Engineer: The target is the circadian clock protein KaiB from a Deltaproteobacteria bacterium.

Target sequence: MEGHANGKEGHLLRMRLFVAGNQPNSRLARETLERIWQEHLRDRCVLEVVDVLEDFRPALEEKVFVAPTLVIYEASSQIRLVGSLSEPSRLLNLLGIQGEAKRA

Starting nanobody, numbered sequentially along the chain: QVQLQESGGGLVQPGGSLRLSCAASGRISSTYDVSWFRQAPGKEREFVATAGWSGDVKFYADSVQGRFTVSRDNAKNTVYLQMNSLKPEDTAVYYCAIRDIDGGPSGRYYWGQGTQVTVSS

This is the structural model for those sequences.
């Protein structure tokens, strides 16, 4: 996996956004995340959007019980953000985009 | 063929509580999810909560997390939505909907007729 298929930074960051149809906060979270993805993450992140109204089984497997919820997968842990992502600076800091080199 | 009957709606002051019921009858498999949706005037119907086919599976909209609790009474084939700390923005017609999970992820939804909840001071 460390070959040159992915460059030198390692593997792509994986994220899943669990939404519930056109729920207002699901729509807001999706819009915010898609904007951040286009501006900062296009080649660095695999994003999957899961609609629990279509199939809740992925949410059950991940033990996600509230929509919207963003799950960010790290090597040994997961980070979960609930809600509309109305304060995207926390997400950007977790992803290291705005110079968040330090933990909070 | 499934029939759903919601009940328990009404007028309540902010901060108050209501318990909605959704009684299901007809030919229902033992494996079905029940979801609550709501629709305020002029707005799209939005998800509120789900009681999954496994008795411990529950999902909530973030806007109601901590205030609403969904539960099931399988002996009565009834699902409940306990609504606490009600706010004016919870005013809506509340619908229950059943998806028969044995029909797969794209299984058919069956809808009730709705019950009005009004939160007003």
């Amino acid at each position: 996996m460390e070959g040159h298929a992915n460059g030198k930074e390692g593997h792509l960051l994986r994220m899943r956004l669990f939404v519930a149809g056109n729920q207002p906060n699901s729509r807001l979270a999706r819009e915010t995340l898609e904007r951040i993805w286009q501006e900062h993450l296009r080649d660095r992140c695999v994003l999957e959007v899961v609609d629990v109204l279509e199939d809740f089984r992925p949410a059950l497997e991940e033990k996600v019980f509230v929509a919207p919820t963003l799950v960010i997968y790290e090597a040994s842990s997961q980070i979960r953000l609930v809600g509309s992502l109305s304060e995207p600076s926390r997400l950007l800091n977790l992803l290291g985009i705005q110079g968040e080199a330090k933990r909070a | 063929q499934v029939q759903l009957q919601e009940s328990g709606g009404g007028l309540v002051q902010p901060g108050g509580s209501l318990r909605l019921s959704c009684a299901a009858s007809g030919r229902i498999s033992s494996t079905y999810d029940v979801s609550w949706f709501r629709q305020a005037p002029g707005k799209e119907r939005e998800f509120v909560a789900t009681a999954g086919w496994s008795g411990d599976v529950k999902f909530y909209a973030d806007s109601v997390q901590g205030r609403f609790t969904v539960s099931r009474d399988n002996a009565k084939n009834t699902v409940y939505l306990q609504m606490n700390s009600l706010k004016p923005e919870d005013t809506a017609v509340y619908y229950c909907a059943i998806r028969d999970i044995d029909g797969g992820p794209s299984g058919r939804y069956y809808w009730g007729q709705g019950t009005q909840v009004t939160v007003s001071s």

Analyst: Every structure and binding outcome discussed here comes from computation rather than experiment.

Engineer: The first trial is F59L, in the binder's CDR2. F59 packs against the target's F56, A59, V64 and F65. Does leucine strengthen predicted binding?

Analyst: No, predicted binding gets much weaker, and no reliable bound pose emerges. Leucine is hydrophobic too, but this patch probably needs the broad, flat ring of phenylalanine. F59 stays.

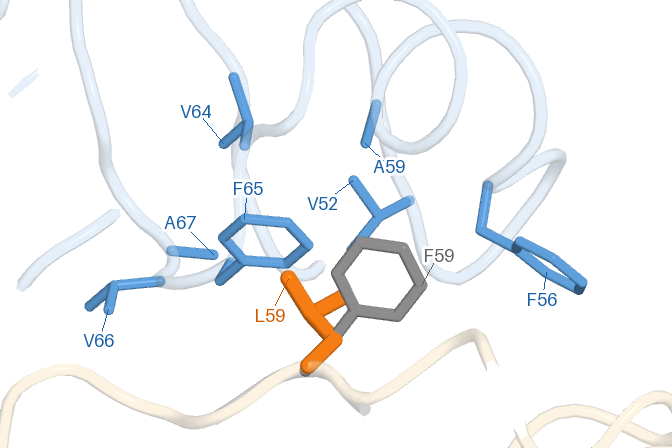
F59L beside target F56, A59, V64 and F65, with the old side chain gray, the new one orange and target residues blue. The close-ups each come from a single predicted structure, whose polar contacts are dashed; the text follows the consensus of the predictions, so the two can differ.

Engineer: Would F59I, against that same patch, strengthen the modelled grip?

Analyst: No, it weakens the modelled grip sharply, again leaving the pose uncertain. Isoleucine branches beside the backbone and, like leucine, lacks a ring, so greasiness alone seems insufficient.

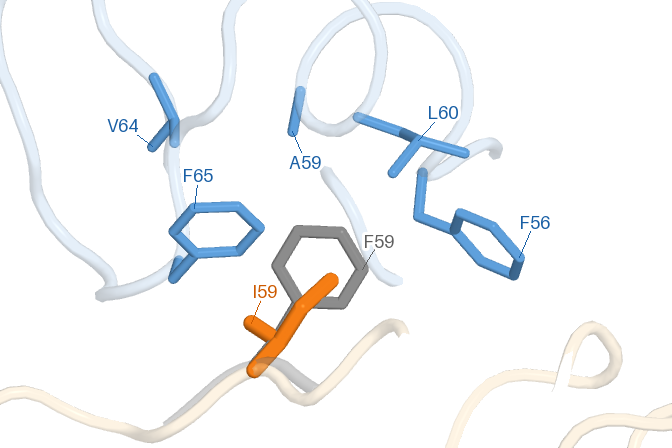
F59I overlaid on the earlier pose, with target F56, A59, L60, V64 and F65.

Engineer: The binder's V57, also in CDR2, rests on target F56 and L60. Is the binder predicted to bind better with V57L?

Analyst: No, worse. Leucine keeps L60 but loses target F56, and the binder's W53 loses that residue as well. Its shape may fit poorly around the target's ring. The starting design remains the best design so far.

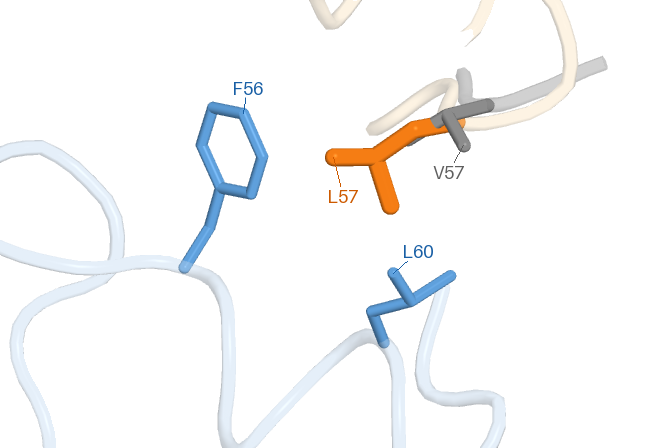
V57L with target F56 and L60.

Engineer: In the binder, D33 of CDR1 lies against target F56, and Y109 of CDR3 hydrogen-bonds to the backbone of target L53. Is it true that D33Y/Y109R would leave predicted binding unaffected?

Analyst: No, predicted binding would drop steeply, with no dependable pose. Tyrosine might crowd position 33, or arginine might be a poor stand-in for the ring at 109. This trial cannot separate the two.

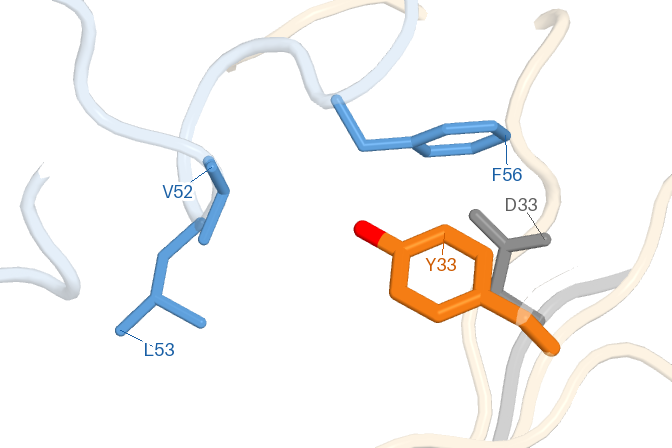
D33Y with target V52, L53 and F56.

Engineer: F59L/P105N/Y109G changes the binder's ring on the hydrophobic patch, a CDR3 proline that grazes target E54, and the tyrosine bonded to target L53. Which direction does predicted affinity move?

Analyst: Far downward, and the binder has no convincing placement. F59L was already damaging alone, so the effects of the other substitutions are unknown.

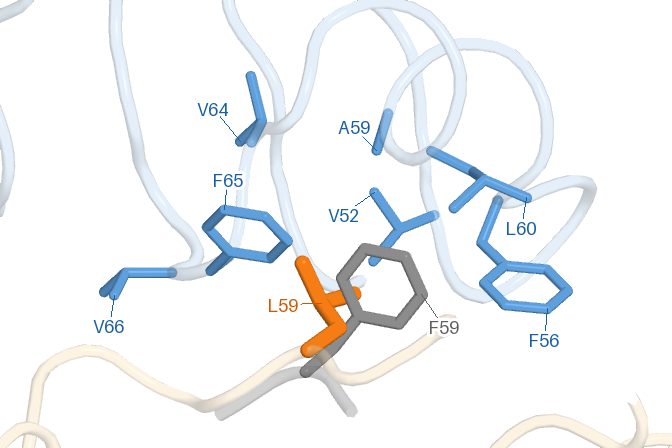
F59L with target residues including F56, A59, V64 and F65.

Engineer: The binder's R99, in CDR3, only brushes target E54. Does R99M strengthen predicted binding?

Analyst: No, predicted binding gets far weaker, and the pose becomes unreliable. So light a contact does not explain that. Arginine's charge may complement the acidic E54, or its polar tip may help organize CDR3, and methionine offers neither.

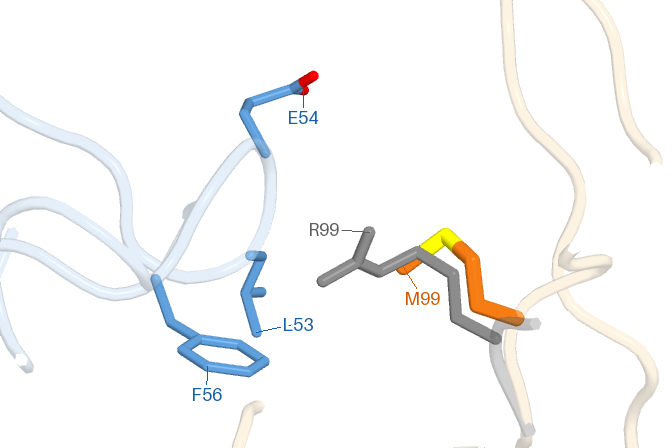
R99M overlaid on the earlier pose, with target L53, E54 and F56.

Engineer: The binder's G104, further along CDR3, has no stable contact with the target. Would G104P strengthen the modelled grip?

Analyst: Yes, it strengthens predicted binding. Proline makes no stable contact either, so any explanation is indirect. Replacing flexible glycine with a rigid residue may hold the loop in a useful shape. G104P is carried forward in the best design so far.

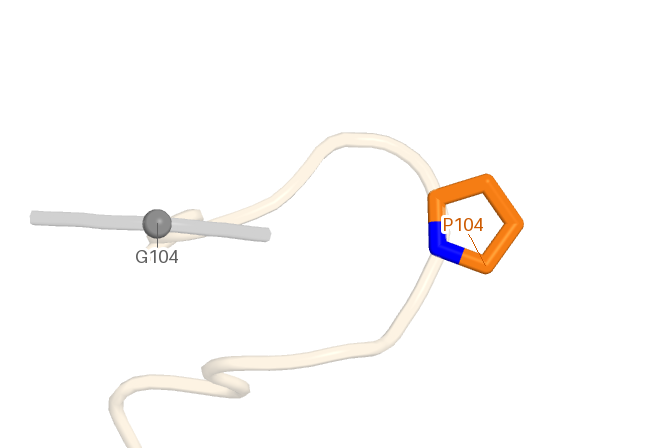
G104P, with the old binder overlaid on the new pose and no target residue near enough to draw.

Engineer: Next is S54T/V57T/F59M, all in CDR2. The binder's S54 has no lasting contact, V57 touches target F56 and L60, and F59 covers its hydrophobic patch. Is predicted binding better?

Analyst: No, worse. T54 stays clear of the target, and T57 keeps valine's partners. M59 holds target F56, V64 and F65 but trades A59 for V66. The binder's T50 replaces W53 against target F56. Losing the ring or adding polarity beside a greasy surface could each be responsible.

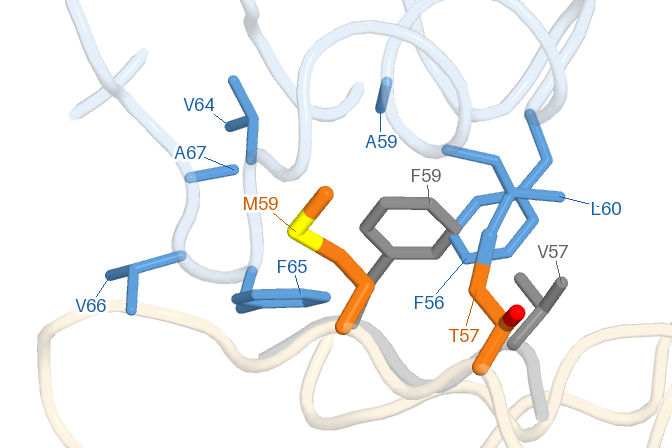
F59M and V57T with target F56, A59, L60, V64, F65 and V66.

Engineer: S54T/V57T/Y109S repeats the two threonines, keeps F59, and replaces the binder's Y109, which now just skims target L53. Would that leave predicted binding unaffected?

Analyst: No, predicted binding would drop a long way. Both threonines touch target F56, but position 57 loses L60, and S109 has no steady partner. Thinner hydrophobic packing is a plausible cause, though no substitution is isolated.

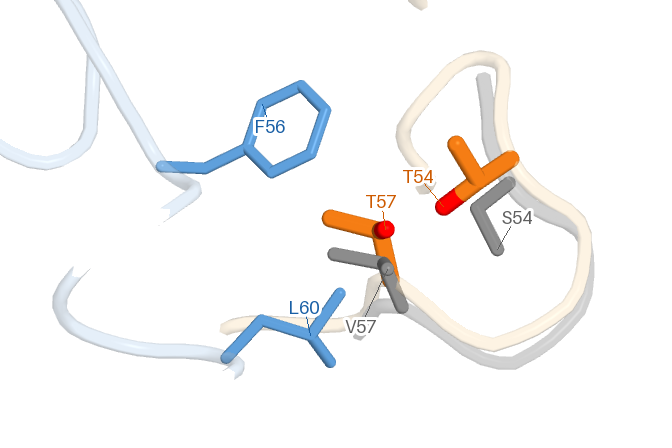
V57T and S54T with target F56 and L60.

Engineer: Consider V57F/I101V. The binder's V57 still sits on target F56 and L60, while I101 in CDR3 makes no steady contact. Which direction does predicted affinity move?

Analyst: Upward. F57 keeps those partners and also reaches target V52, A59 and F65. The binder's F59 shifts off target F56 and A59 and picks up V52, V66 and A67. V101 has no steady contact. A second ring probably covers the hydrophobic surface more fully, although V101 may contribute indirectly. Both substitutions join G104P in the best design so far.

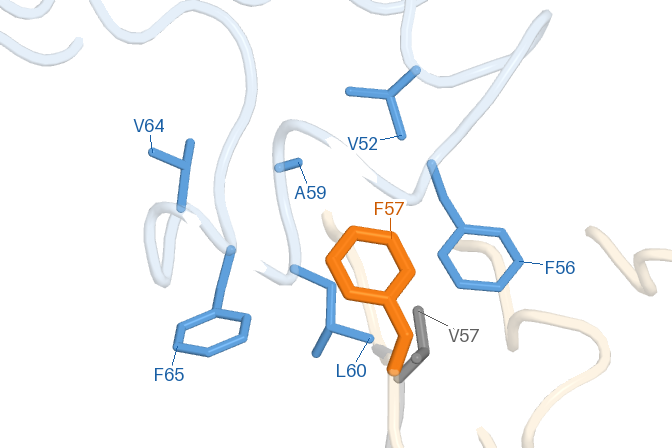
V57F with target V52, F56, A59, L60, V64 and F65.

Engineer: The binder's D56 in CDR2 and D100 in CDR3 have no stable contacts, and K58 in CDR2 grazes target F65. Does D56G/K58I/D100N strengthen predicted binding?

Analyst: Yes, it does, and all three are kept. The new residues do little directly: G56 brushes target L60, I58 still grazes F65, and N100 has no steady partner. Around them, the binder's F59 regains target F56 and A59, and F57 releases A59. The binder's V101 meets target F56 as D33 and W53 leave it. Removing charges near a hydrophobic surface may let the loops settle better, but the credit belongs to the set.

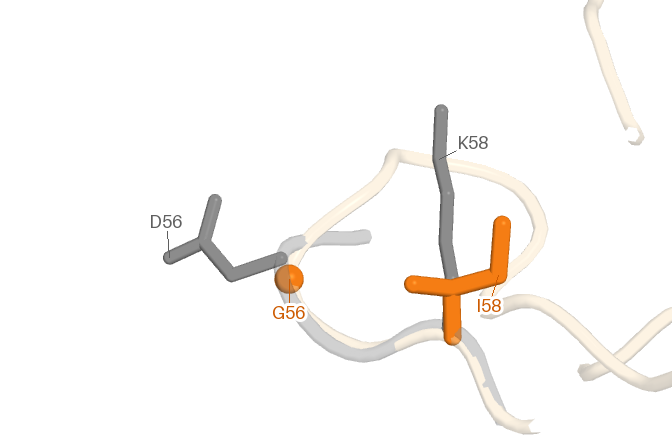
K58I and D56G, with no target residue near enough to draw.

Engineer: The binder's R99 now hydrogen-bonds to the backbone of target L53. Y109 lightly touches that residue, and V34 in CDR1 has no steady contact. Would V34L/R99N/Y109R strengthen the modelled grip?

Analyst: No, it weakens the modelled grip greatly, and no trustworthy pose remains. Asparagine is probably too short to do arginine's job, but either accompanying substitution could also hurt.

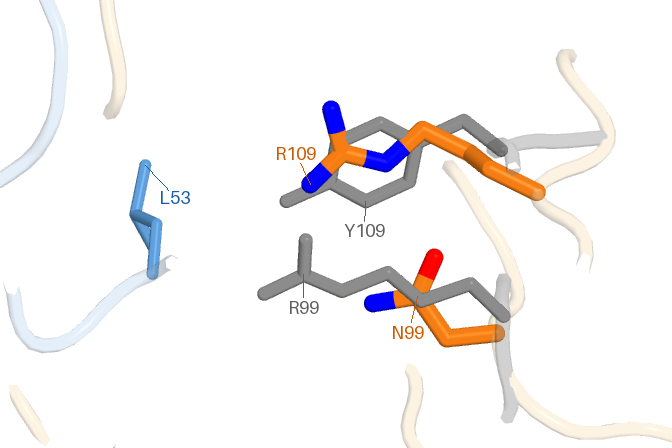
Y109R and R99N overlaid on the earlier pose, with target L53.

Engineer: R99N/D102G replaces that same arginine along with the binder's D102, a CDR3 residue that skims target R57. Is the binder predicted to bind better?

Analyst: No, far worse, again without a reliable placement. R99N is common to this trial and the previous one, which casts suspicion on it, though D102G may add a cost.

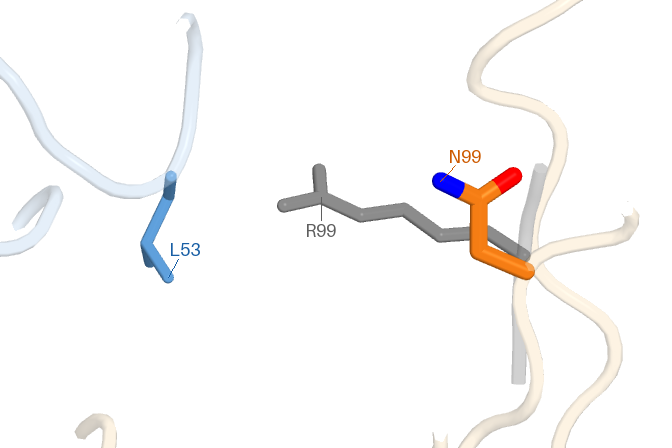
R99N overlaid on the earlier pose, with target L53.

Engineer: D102G/Y109R keeps R99 and changes two binder residues that only brush the target, at R57 and L53 respectively. Is it true that predicted binding would be unaffected?

Analyst: No, predicted binding would fall sharply. G102 has no steady contact, and R109 still grazes target L53. Those small differences hardly account for the drop. The loop may lose its shape, or an attraction to target R57 may disappear with the aspartate.

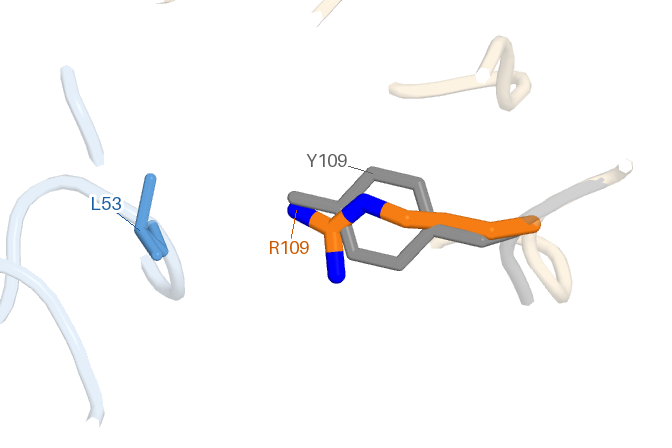
Y109R with target L53.

Engineer: F57V/P104G/Y109R restores two starting residues and replaces the tyrosine beside target L53. The binder's F57 currently packs against target F56 and L60, and P104 has no stable contact. Which way does predicted affinity move?

Analyst: Steeply downward. V57 keeps the same partners, G104 has none, and R109 even gains a hydrogen bond to the backbone of target L53. That bond evidently does not offset the costs, which may include a smaller packing surface and a looser loop.

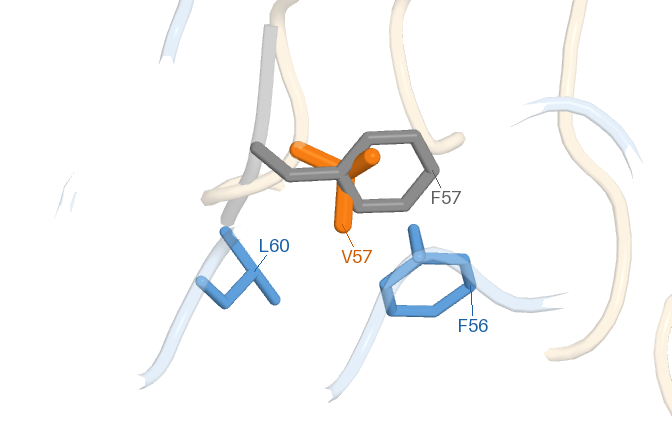
F57V with target F56 and L60.

Engineer: Does R99Y, replacing only the binder arginine bonded to the backbone of target L53, strengthen predicted binding?

Analyst: No, predicted binding gets much weaker, with no credible pose. Tyrosine can donate a hydrogen bond, but like methionine and asparagine it lacks arginine's charge and shape. Since R99 mattered even before that bond appeared, it probably has a wider electrostatic or structural role.

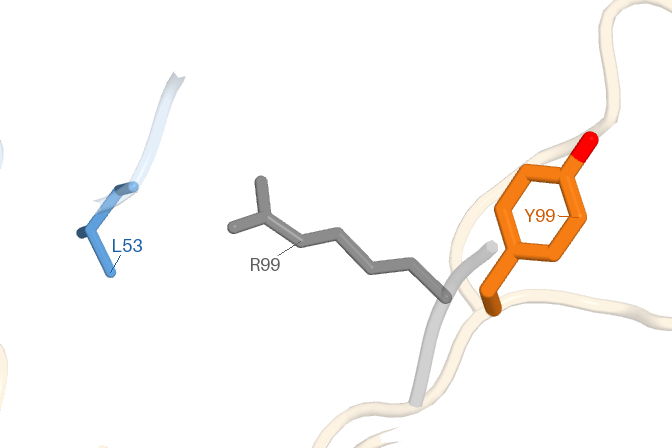
R99Y overlaid on the earlier pose, with target L53.

Engineer: Which design is best overall?

Analyst: The one carrying D56G/V57F/K58I/D100N/I101V/G104P. It is predicted to bind far better than the start, with a confidently modelled interface.

Final sequence: QVQLQESGGGLVQPGGSLRLSCAASGRISSTYDVSWFRQAPGKEREFVATAGWSGGFIFYADSVQGRFTVSRDNAKNTVYLQMNSLKPEDTAVYYCAIRNVDGPPSGRYYWGQGTQVTVSS

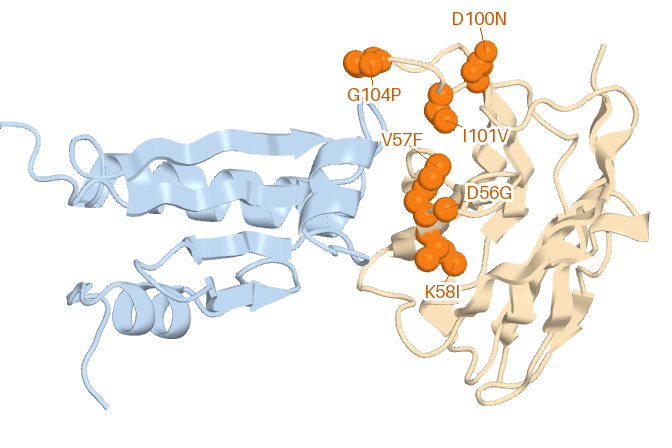
The whole final complex, with the target pale blue, the binder pale orange and side chains that differ from the start as orange spheres.

Engineer: What does this target want from a binder?

Analyst: The predictions favor aromatic coverage of its hydrophobic patch: binder F59 against target F56, A59, V64 and F65, and binder F57 against target F56 and L60. In CDR3, they favor arginine at 99, bonded to the backbone of target L53, and proline at 104. The binder's V101 adds packing on target F56 and a backbone hydrogen bond to R57.

The framework supplies much of the remaining interface, though no trial varies it. Binder F37 and F47 pack against target L53, Y60 pairs backbone to backbone with target F65 and A67, and D62 hydrogen-bonds to target Q23 and N25.

The predictions argue against leucine or isoleucine at binder position 59, leucine at 57, and replacing R99. Every variant lacking Y109 or D102 also fares much worse, though always alongside other substitutions. Both are best kept, since a light contact with this target need not mean a residue is dispensable.